The target is a DUF7000 domain-containing protein from Cyclobacterium.

Target sequence: MESMDGSFSYYQKLIQAGDIARVYKSLIAYMLSLRTYFKINHQEFIVGSFYQGAMDFTYFSLSTKELKAKKLKLVIIFNHQEASFEIWLAGQNKQVQSHYSGLIADREMGAHYRASTHPHSILEWVVLKNPDFNEMDTVTTKMEQSVKVFLKDLSKNGDQ

Starting nanobody (VHH), numbered sequentially along its chain: QLQLVESGGGLVQPGGSLRLSCAASGFSISSYDMAWVRQPHGKGLEYIANIDNLLDYTWYSDSVKGRFTISRDNAKNTLYLQMNSLKPEDTAMYYCARLVEEGFWEVIDYKGQGTQVTVSS

Backbone model:
């Protein structure tokens, strides 16, 4: 009980400073703007709902005609704990996930991909870690380029 | 009040055919991704066929691909599953399901009571 009281006091001290709320709102606003950017500039993409999370993952899905036909999607993620922008290949359900996880295990995907670290991913790309939040246009450009590369790699390797 | 009512199940010989129907009420099936799922006795649910609400793309599990066809009639608010070349392994309770995206997963938010399909020689 004393550790909870100390933890709550520390929480209140941090909240009263205002920095956490301000930074969090800015990150959410950026992720919403990134989702809008994809919707406006890539009308061929099927852009999914926005999920704010609880300071863990903020994300939205992005798919194509070809991926949707296989019940696959990309997930565009900000990982709050790692301060990273990431792209995950994911199935729309556990059955599709298990199927394609097996297929990916037999494939060479490239040096920038990592094996799944989360139950909801098949394959992951950590695009940016510890980004310069004063240069968010750079983040958008890198995310857009990485999405295009990811989609191209999936098409070439038949991982679809 | 939402309802999904499956029908068309029954006993059939291996190699036979059945057509399942799912009448929906309380919502429009054109507004949702819809699925047929099945549950063999003592096992979990298996997604076997999906139809996309925006593009009408269909998806089939490997176990039924080439033998089953999902379709819908938006005017009748009805989902169908045409099952051909039935095998004993297809014996299961068959459910019509409405799908929604919830976080990372597409999940069943409503499922009917099911219709039994039994394939035996």
């Amino acid at each position: 009980m004393e550790s909870m009281d100390g933890s709550f006091s520390y929480y209140q001290k941090l909240i009263q400073a205002g920095d956490i709320a301000r930074v969090y709102k800015s990150l959410i606003a950026y992720m919403l703007s990134l989702r809008t950017y994809f919707k406006i500039n890539h009308q061929e993409f099927i852009v999914g709902s926005f999920y704010q999370g609880a300071m863990d993952f903020t994300y939205f899905s992005l798919s194509t005609k070809e991926l949707k036909a296989k019940k696959l999607k990309l997930v565009i993620i900000f990982n709050h704990q790692e301060a990273s922008f990431e792209i995950w290949l994911a199935g729309q359900n556990k059955q599709v996930q298990s199927h394609y996880s097996g297929l990916i295990a037999d494939r060479e995907m490239g040096a920038h991909y990592r094996a799944s670290t989360h139950p909801h991913s098949i394959l992951e790309w950590v695009v940016l870690k510890n980004p310069d939040f004063n240069e968010m246009d750079t983040v958008t450009t890198k995310m857009e380029q990485s999405v295009k590369v990811f989609l191209k790699d999936l098409s070439k390797n038949g991982d679809q | 009040q939402l309802q999904l009512v499956e029908s068309g199940g029954g006993l059939v010989q291996p190699g036979g055919s059945l057509r399942l129907s799912c009448a929906a009420s309380g919502f429009s099936i054109s507004s949702y991704d819809m699925a047929w799922v099945r549950q063999p006795h003592g096992k979990g649910l298996e997604y076997i066929a999906n139809i996309d609400n925006l593009l009408d793309y269909t998806w089939y599990s490997d176990s039924v691909k080439g033998r089953f066809t999902i379709s819908r009639d938006n005017a009748k608010n009805t989902l169908y599953l045409q099952m051909n070349s039935l095998k004993p392994e297809d014996t299961a309770m068959y459910y019509c399901a409405r799908l929604v995206e919830e976080g990372f997963w597409e999940v069943i938010d409503y499922k009917g009571q099911g219709t039994q399909v039994t394939v035996s020689s």

All structures and outcomes here are computed predictions rather than measurements, and real binding may differ.

## Glu106 to asparagine

What happens when the binder gives up a negative charge through p.Glu106Asn? The mutation is predicted to be deleterious relative to the starting design, our first reference. Glu106 forms a salt bridge with target Lys71 and lies against target Gln92, sharing a backbone hydrogen bond with it. The variant cannot be placed reliably, perhaps because the shorter, neutral asparagine offers the lysine no opposite charge.

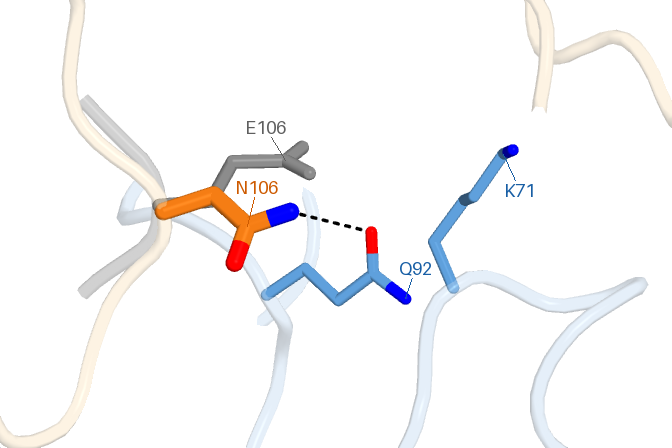
The site of p.Glu106Asn with target Lys71 and Gln92, showing the old side chain in gray, the new in orange and target residues in blue. Only one of the repeated predictions is pictured each time, with dashes for its possible hydrogen bonds; the discussion ignores those that don't recur across predictions.

## Trp59 to threonine

Can a small polar residue replace a large ring, as in p.Trp59Thr? The result is a predicted loss. The binder's Trp59 rests against target Lys70, Lys71 and Val96, and with threonine no dependable pose emerges. Lysines have long hydrocarbon stems, which a broad indole probably covers better than threonine can.

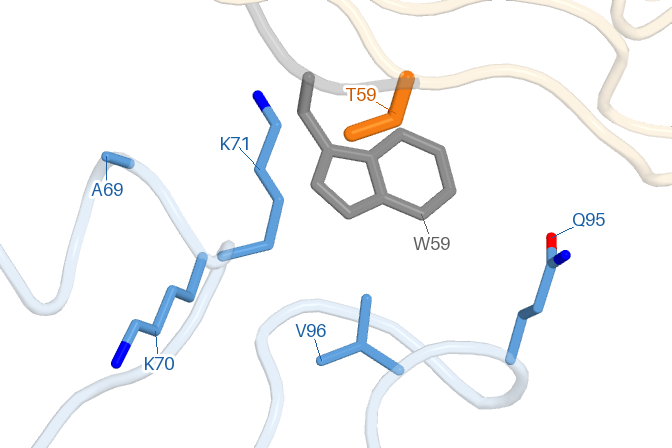
Binder p.Trp59Thr beside target Lys70, Lys71 and Val96.

## Glu101 to glycine

What if p.Glu101Gly removes a side chain altogether? This is predicted to be damaging. Glu101, in the binder's third antigen-binding loop, makes a salt bridge to target Lys73 and a backbone hydrogen bond to target Tyr51. The variant's placement is uncertain, but glycine may both forfeit polar contacts and loosen the loop.

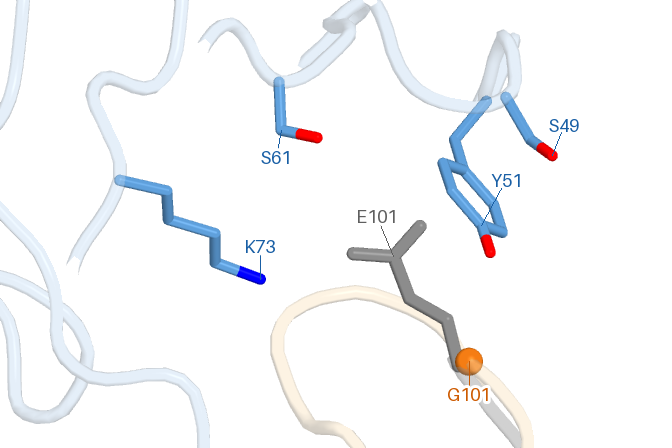
Binder p.Glu101Gly with target Ser49, Tyr51, Ser61 and Lys73.

## Phe104 to leucine

Is one hydrophobic residue as good as another in p.Phe104Leu? The exchange is predicted to be deleterious. Binder Phe104 nestles among target Tyr59, Val75, Trp88, His118 and His120, with backbone hydrogen bonds to Tyr59 and Lys73. Leucine yields no trustworthy pose, suggesting that this largely aromatic pocket prefers a bigger, flatter occupant.

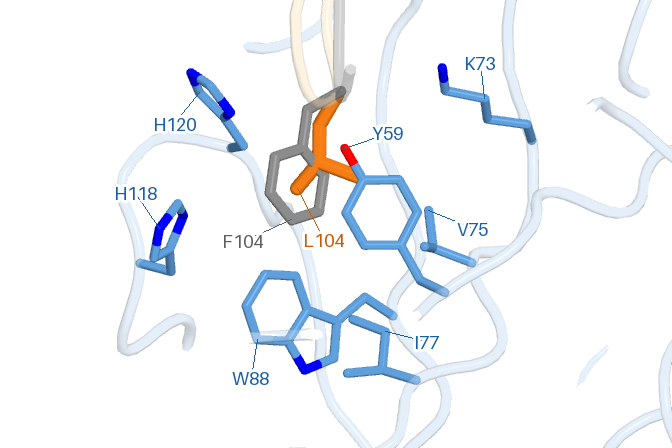
Binder p.Phe104Leu among target Tyr59, Val75, Trp88, His118 and His120.

## Trp59 to leucine

How does a nonpolar replacement, p.Trp59Leu, fare? It brings a predicted loss, with the binder's position left unresolved. Leucine presumably cannot span target Lys70, Lys71 and Val96 as tryptophan does, so hydrophobicity alone seems insufficient here.

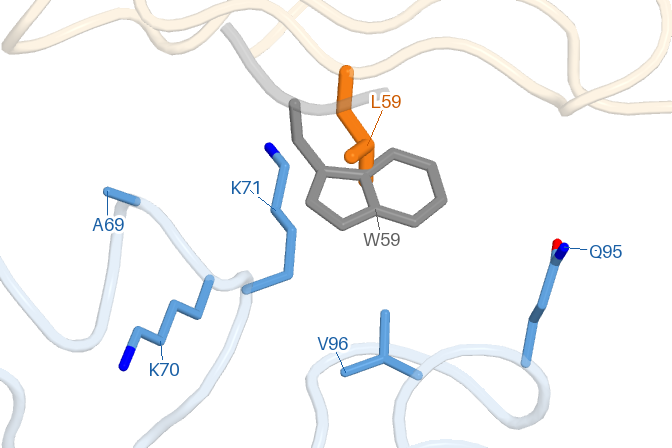
Binder p.Trp59Leu beside target Lys70, Lys71 and Val96.

## Asp33 to asparagine

What should we expect from p.Asp33Asn, which keeps the shape and drops the charge? It is predicted to be beneficial, and this variant becomes the reference. Asp33, in the binder's first loop, forms a salt bridge with target Lys68, whereas Asn33 has no lasting target contact.

The contacts do not explain the gain. One possibility is that, since binder Asp52 also pairs with Lys68 in the starting design, a second acid costs more in shedding water than it returns.

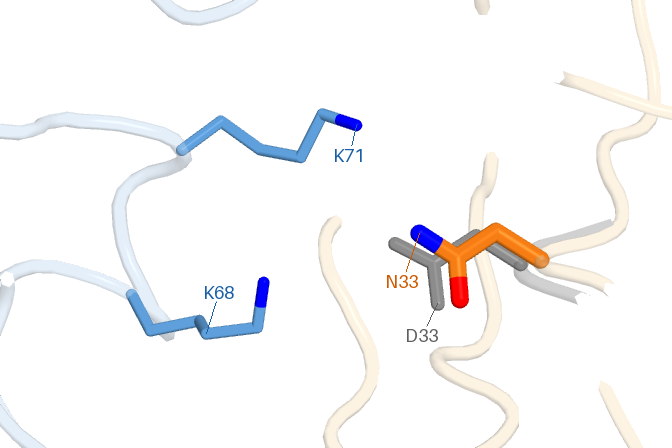
Binder p.Asp33Asn with target Lys68 and Lys71.

## Tyr57 to aspartate

Would an acid suit the binder's second loop, through p.Tyr57Asp? The mutation is predicted to be strongly damaging. In the reference, Tyr57 lies against target Lys65 and Lys68, and the variant has no reliable pose. Although lysines might seem to invite an acid, packing against their stems probably matters more at this position.

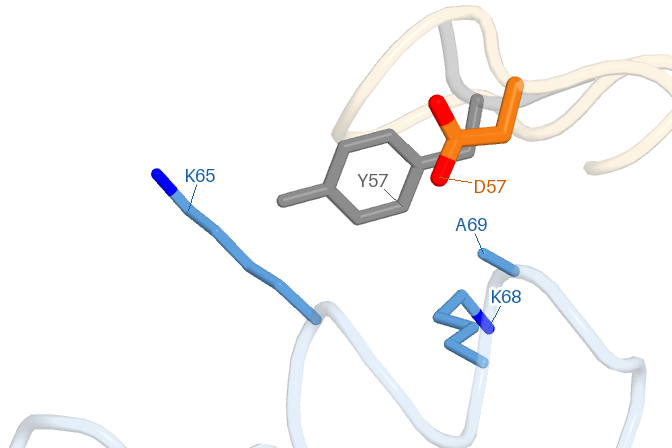
Binder p.Tyr57Asp near target Lys65, Lys68 and Ala69.

## Leu55 and Gly103

What do two modest changes, p.Leu55Ile and p.Gly103Ser, do together? They produce a large predicted loss and an uncertain complex. Binder Leu55 has no consistent target contact in the reference, while Gly103 just grazes target Tyr51 and Tyr59. Serine might crowd that spot, but this pair cannot tell us which mutation is responsible.

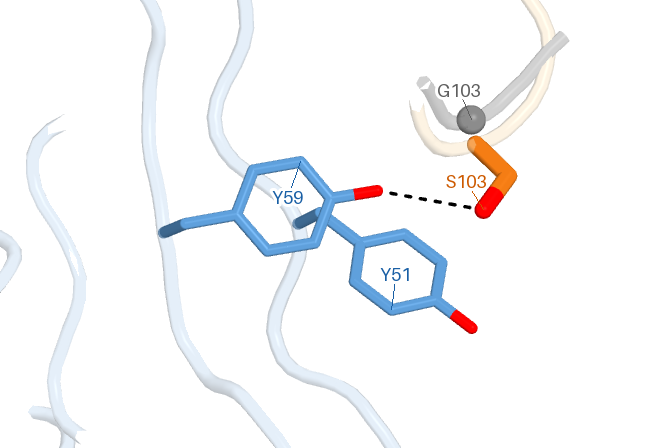
Binder p.Gly103Ser with target Tyr51 and Tyr59.

## Gly103 to methionine

What about a flexible, hydrophobic side chain, with p.Gly103Met alone? This is predicted to be strongly deleterious. Glycine's light contact with target Tyr51 and Tyr59 might look like room to grow, yet methionine gives no convincing pose. Space may be tight, or the loop may need a backbone shape that glycine adopts most easily.

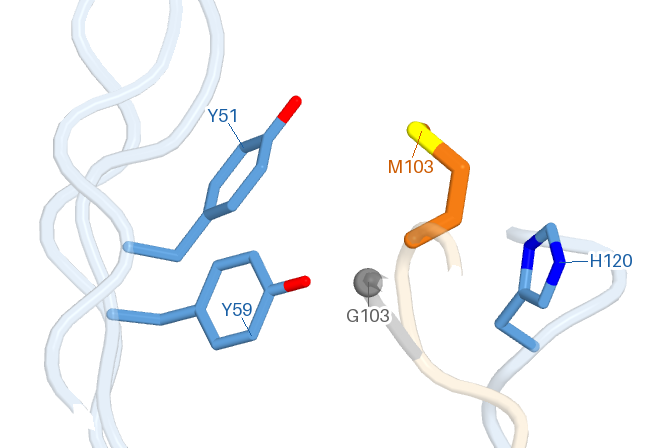
Binder p.Gly103Met with target Tyr51, Tyr59 and His120.

## Gly103 to aspartate

Does a shorter, charged residue behave differently in p.Gly103Asp? It too is a large predicted loss, with no settled placement beside target Tyr51 and Tyr59. When such different side chains both fare badly, the likely lesson is that glycine's smallness or flexibility is what counts.

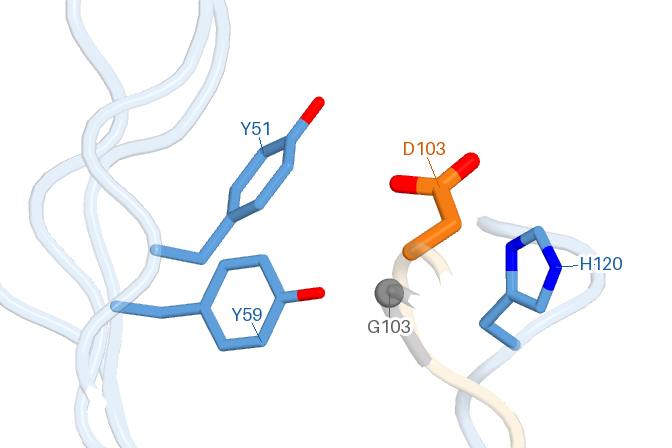
Binder p.Gly103Asp with target Tyr51, Tyr59 and His120.

## Tyr57 and Phe104

What comes of two aromatic swaps, p.Tyr57Phe and p.Phe104Trp? The pair is predicted to be advantageous, and both pass into the reference. The binder's Phe57 keeps tyrosine's contacts with target Lys65 and Lys68.

In the outgoing reference, binder Phe104 touches target Tyr59, Trp88 and His120, with a backbone hydrogen bond to target Lys73. Trp104 retains these, reaches the target's own Phe57 and Ile77, and adds a backbone hydrogen bond to target Tyr59. Fuller occupation of the pocket is a plausible explanation, though neither mutation is tested alone.

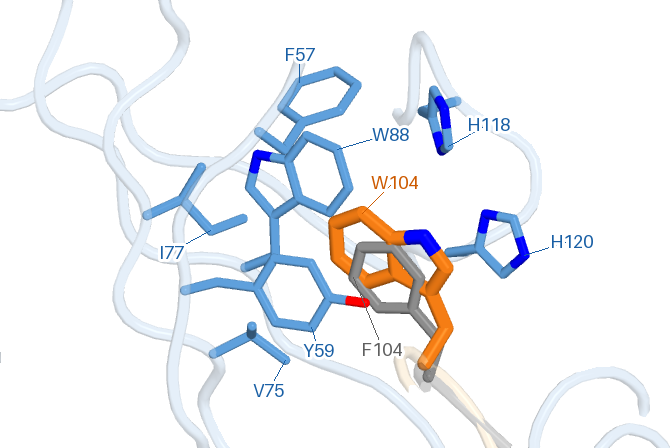
Binder p.Phe104Trp among target Phe57, Tyr59, Ile77, Trp88 and His120.

## Glu101 to tyrosine

Could a ring serve in place of an acid, as in p.Glu101Tyr? The change is predicted to be severely damaging. In this reference Glu101 only brushes target Ser49, Tyr51, Ser61 and Lys73, so its contacts hardly explain so large an effect. The variant cannot be positioned with confidence, and tyrosine may simply be too bulky for this polar patch.

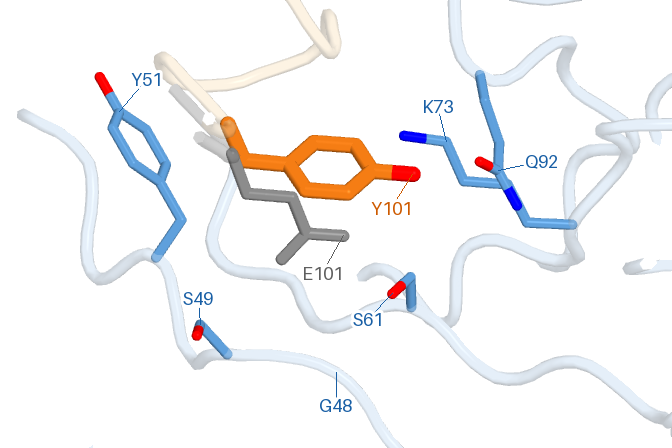
Binder p.Glu101Tyr with target Ser49, Tyr51, Ser61 and Lys73.

## Phe57 to isoleucine

What happens when p.Phe57Ile trades a binder ring for a branched chain? We get a predicted gain and a new reference. Ile57 keeps the packing against target Lys65 and Lys68 and extends it to Ala69. Elsewhere, binder Asn50 gains a hydrogen bond to target Lys71 and binder Leu55 settles against Lys65, while binder Asp52 loses its salt bridge to Lys68. A compact hydrophobic residue seems to fit this helical surface well enough to offset that lost pairing.

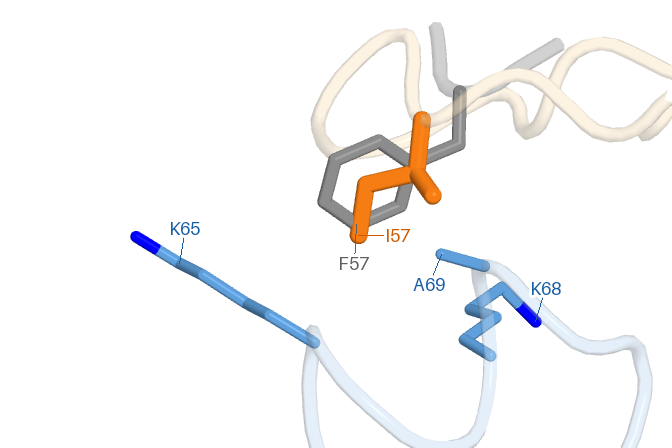
Binder p.Phe57Ile with target Lys65, Lys68 and Ala69.

## Trp105 to lysine

How does the third loop take a positive charge, through p.Trp105Lys? The predicted loss is large. Binder Trp105 lies across target Asn93, Lys94, Gln97 and His120, and the variant has no credible pose. Lysine lacks the broad packing face and may also be repelled by Lys94.

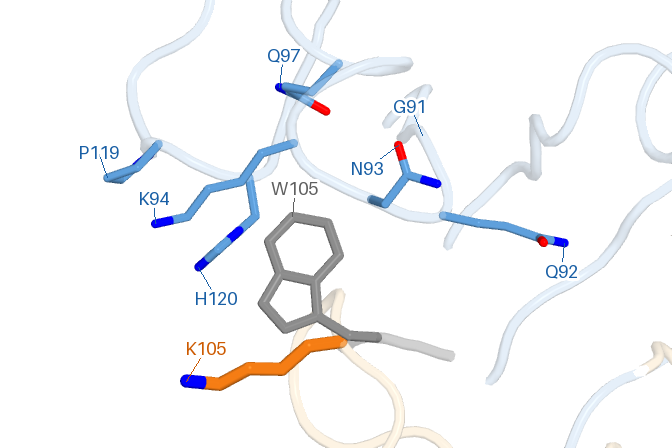
Binder p.Trp105Lys with target Asn93, Lys94, Gln97 and His120.

## Trp59 and Leu99

What if two hydrophobic residues shrink at once, with p.Trp59Met and p.Leu99Val? The combination is predicted to be strongly deleterious and leaves the pose in doubt. Binder Trp59 covers target Lys70, Lys71 and Val96, whereas binder Leu99 only skims Lys71. Losing the indole would fit the earlier results, but valine may contribute too.

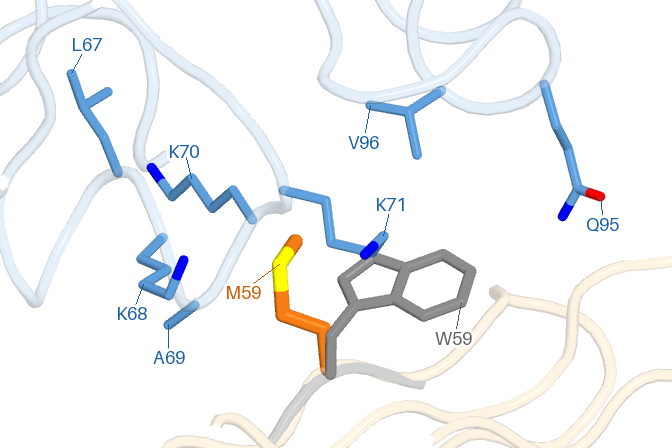
Binder p.Trp59Met near target Lys70, Lys71 and Val96, with the variant superimposed on the earlier design's pose.

## Leu55 to glutamine

Does the polarity introduced by p.Leu55Gln matter? The mutation is predicted to be neutral, and the reference keeps leucine. Binder Leu55 leans on target Lys65, while Gln55 makes only glancing contact with target Ile46 and Lys65. The salt bridge from binder Asp52 to target Lys68 returns, possibly compensating for the lighter packing.

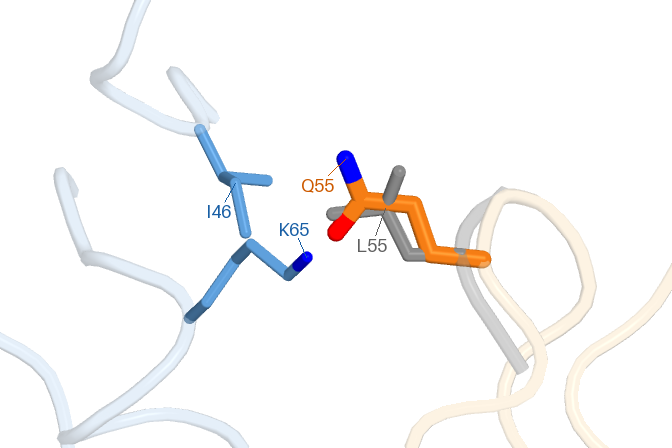
Binder p.Leu55Gln with target Ile46 and Lys65.

## Trp59 to aspartate

Can charge substitute for bulk in p.Trp59Asp? This is predicted to be severely damaging. Of tryptophan's target partners, Lys70, Lys71 and Val96, aspartate keeps only Lys71. Binder Tyr47 also loses its packing against target Asn93 and Gln95 and its backbone hydrogen bond to Gln95. Salt bridges appear from binder Asp52 to target Lys68 and from binder Glu101 to target Lys73, but apparently cannot make up for the lost surface.

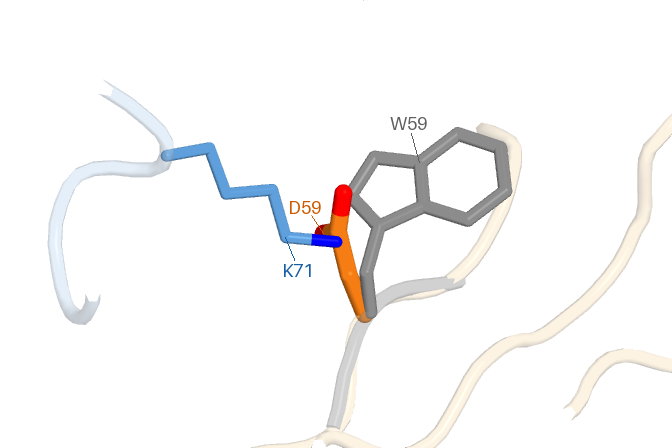
Binder p.Trp59Asp with target Lys71, the old binder superimposed on the new pose.

## Trp59 to tyrosine

And what does another aromatic do, in p.Trp59Tyr? It is predicted to be deleterious. The binder's Tyr59 still meets target Lys70, Lys71 and Val96, but the hydrogen bond from binder Asn50 to Lys71 disappears. The larger indole may cover these residues more fully and help position that lysine.

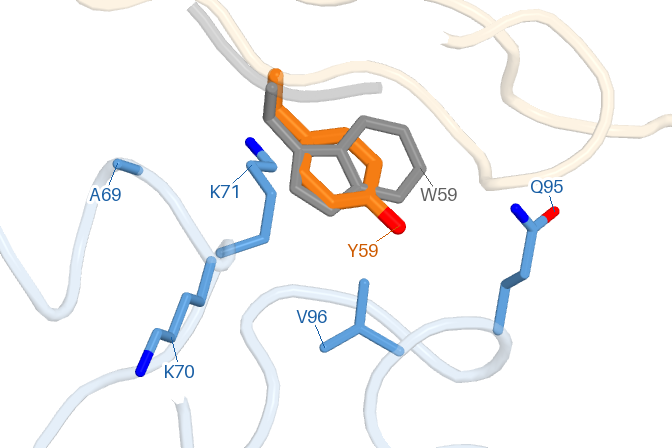
Binder p.Trp59Tyr beside target Lys70, Lys71 and Val96.

## What this target wants

The best design carries p.Asp33Asn, p.Tyr57Ile (by way of phenylalanine) and p.Phe104Trp. It is a large predicted gain over the start, with a confidently modelled interface.

Final sequence: QLQLVESGGGLVQPGGSLRLSCAASGFSISSYNMAWVRQPHGKGLEYIANIDNLLDITWYSDSVKGRFTISRDNAKNTLYLQMNSLKPEDTAMYYCARLVEEGWWEVIDYKGQGTQVTVSS

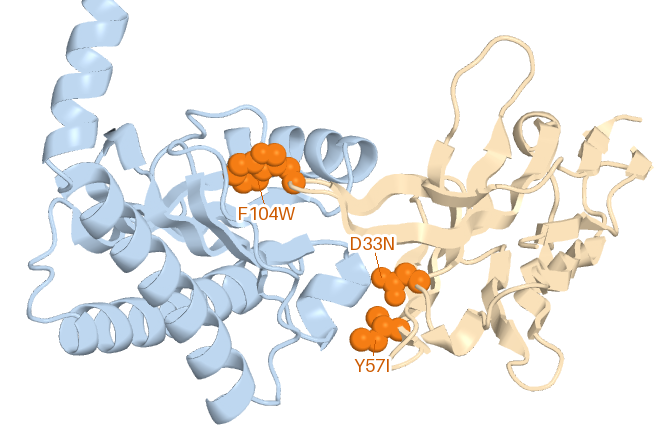
The final complex, with the target in pale blue, the binder in pale orange and side chains that differ from the start as orange spheres.

The predictions favor broad aromatic side chains at three binder positions: Trp59 over target Lys70, Lys71 and Val96, Trp104 in the pocket around target Tyr59 and Trp88, and Trp105 beside target Lys94 and His120. At binder position 57 they favor hydrophobic packing, with isoleucine the best residue tried.

Polar contacts surround this core. Glutamate is preferred at binder position 106, pairing with target Lys71, and at 101, which in the final design hydrogen-bonds to target Ser49 and Tyr51. Binder Tyr47, Asn50 and Asp52 add contacts but are untested. Asparagine is favored over aspartate at position 33, and position 55 accepts leucine or glutamine.

The predictions disfavor shrinking the tryptophans, replacing Gly103, or putting aspartate at 57 or 59 merely because lysines are near. On this target, covering a lysine's stem often appears to be worth more than matching its charge.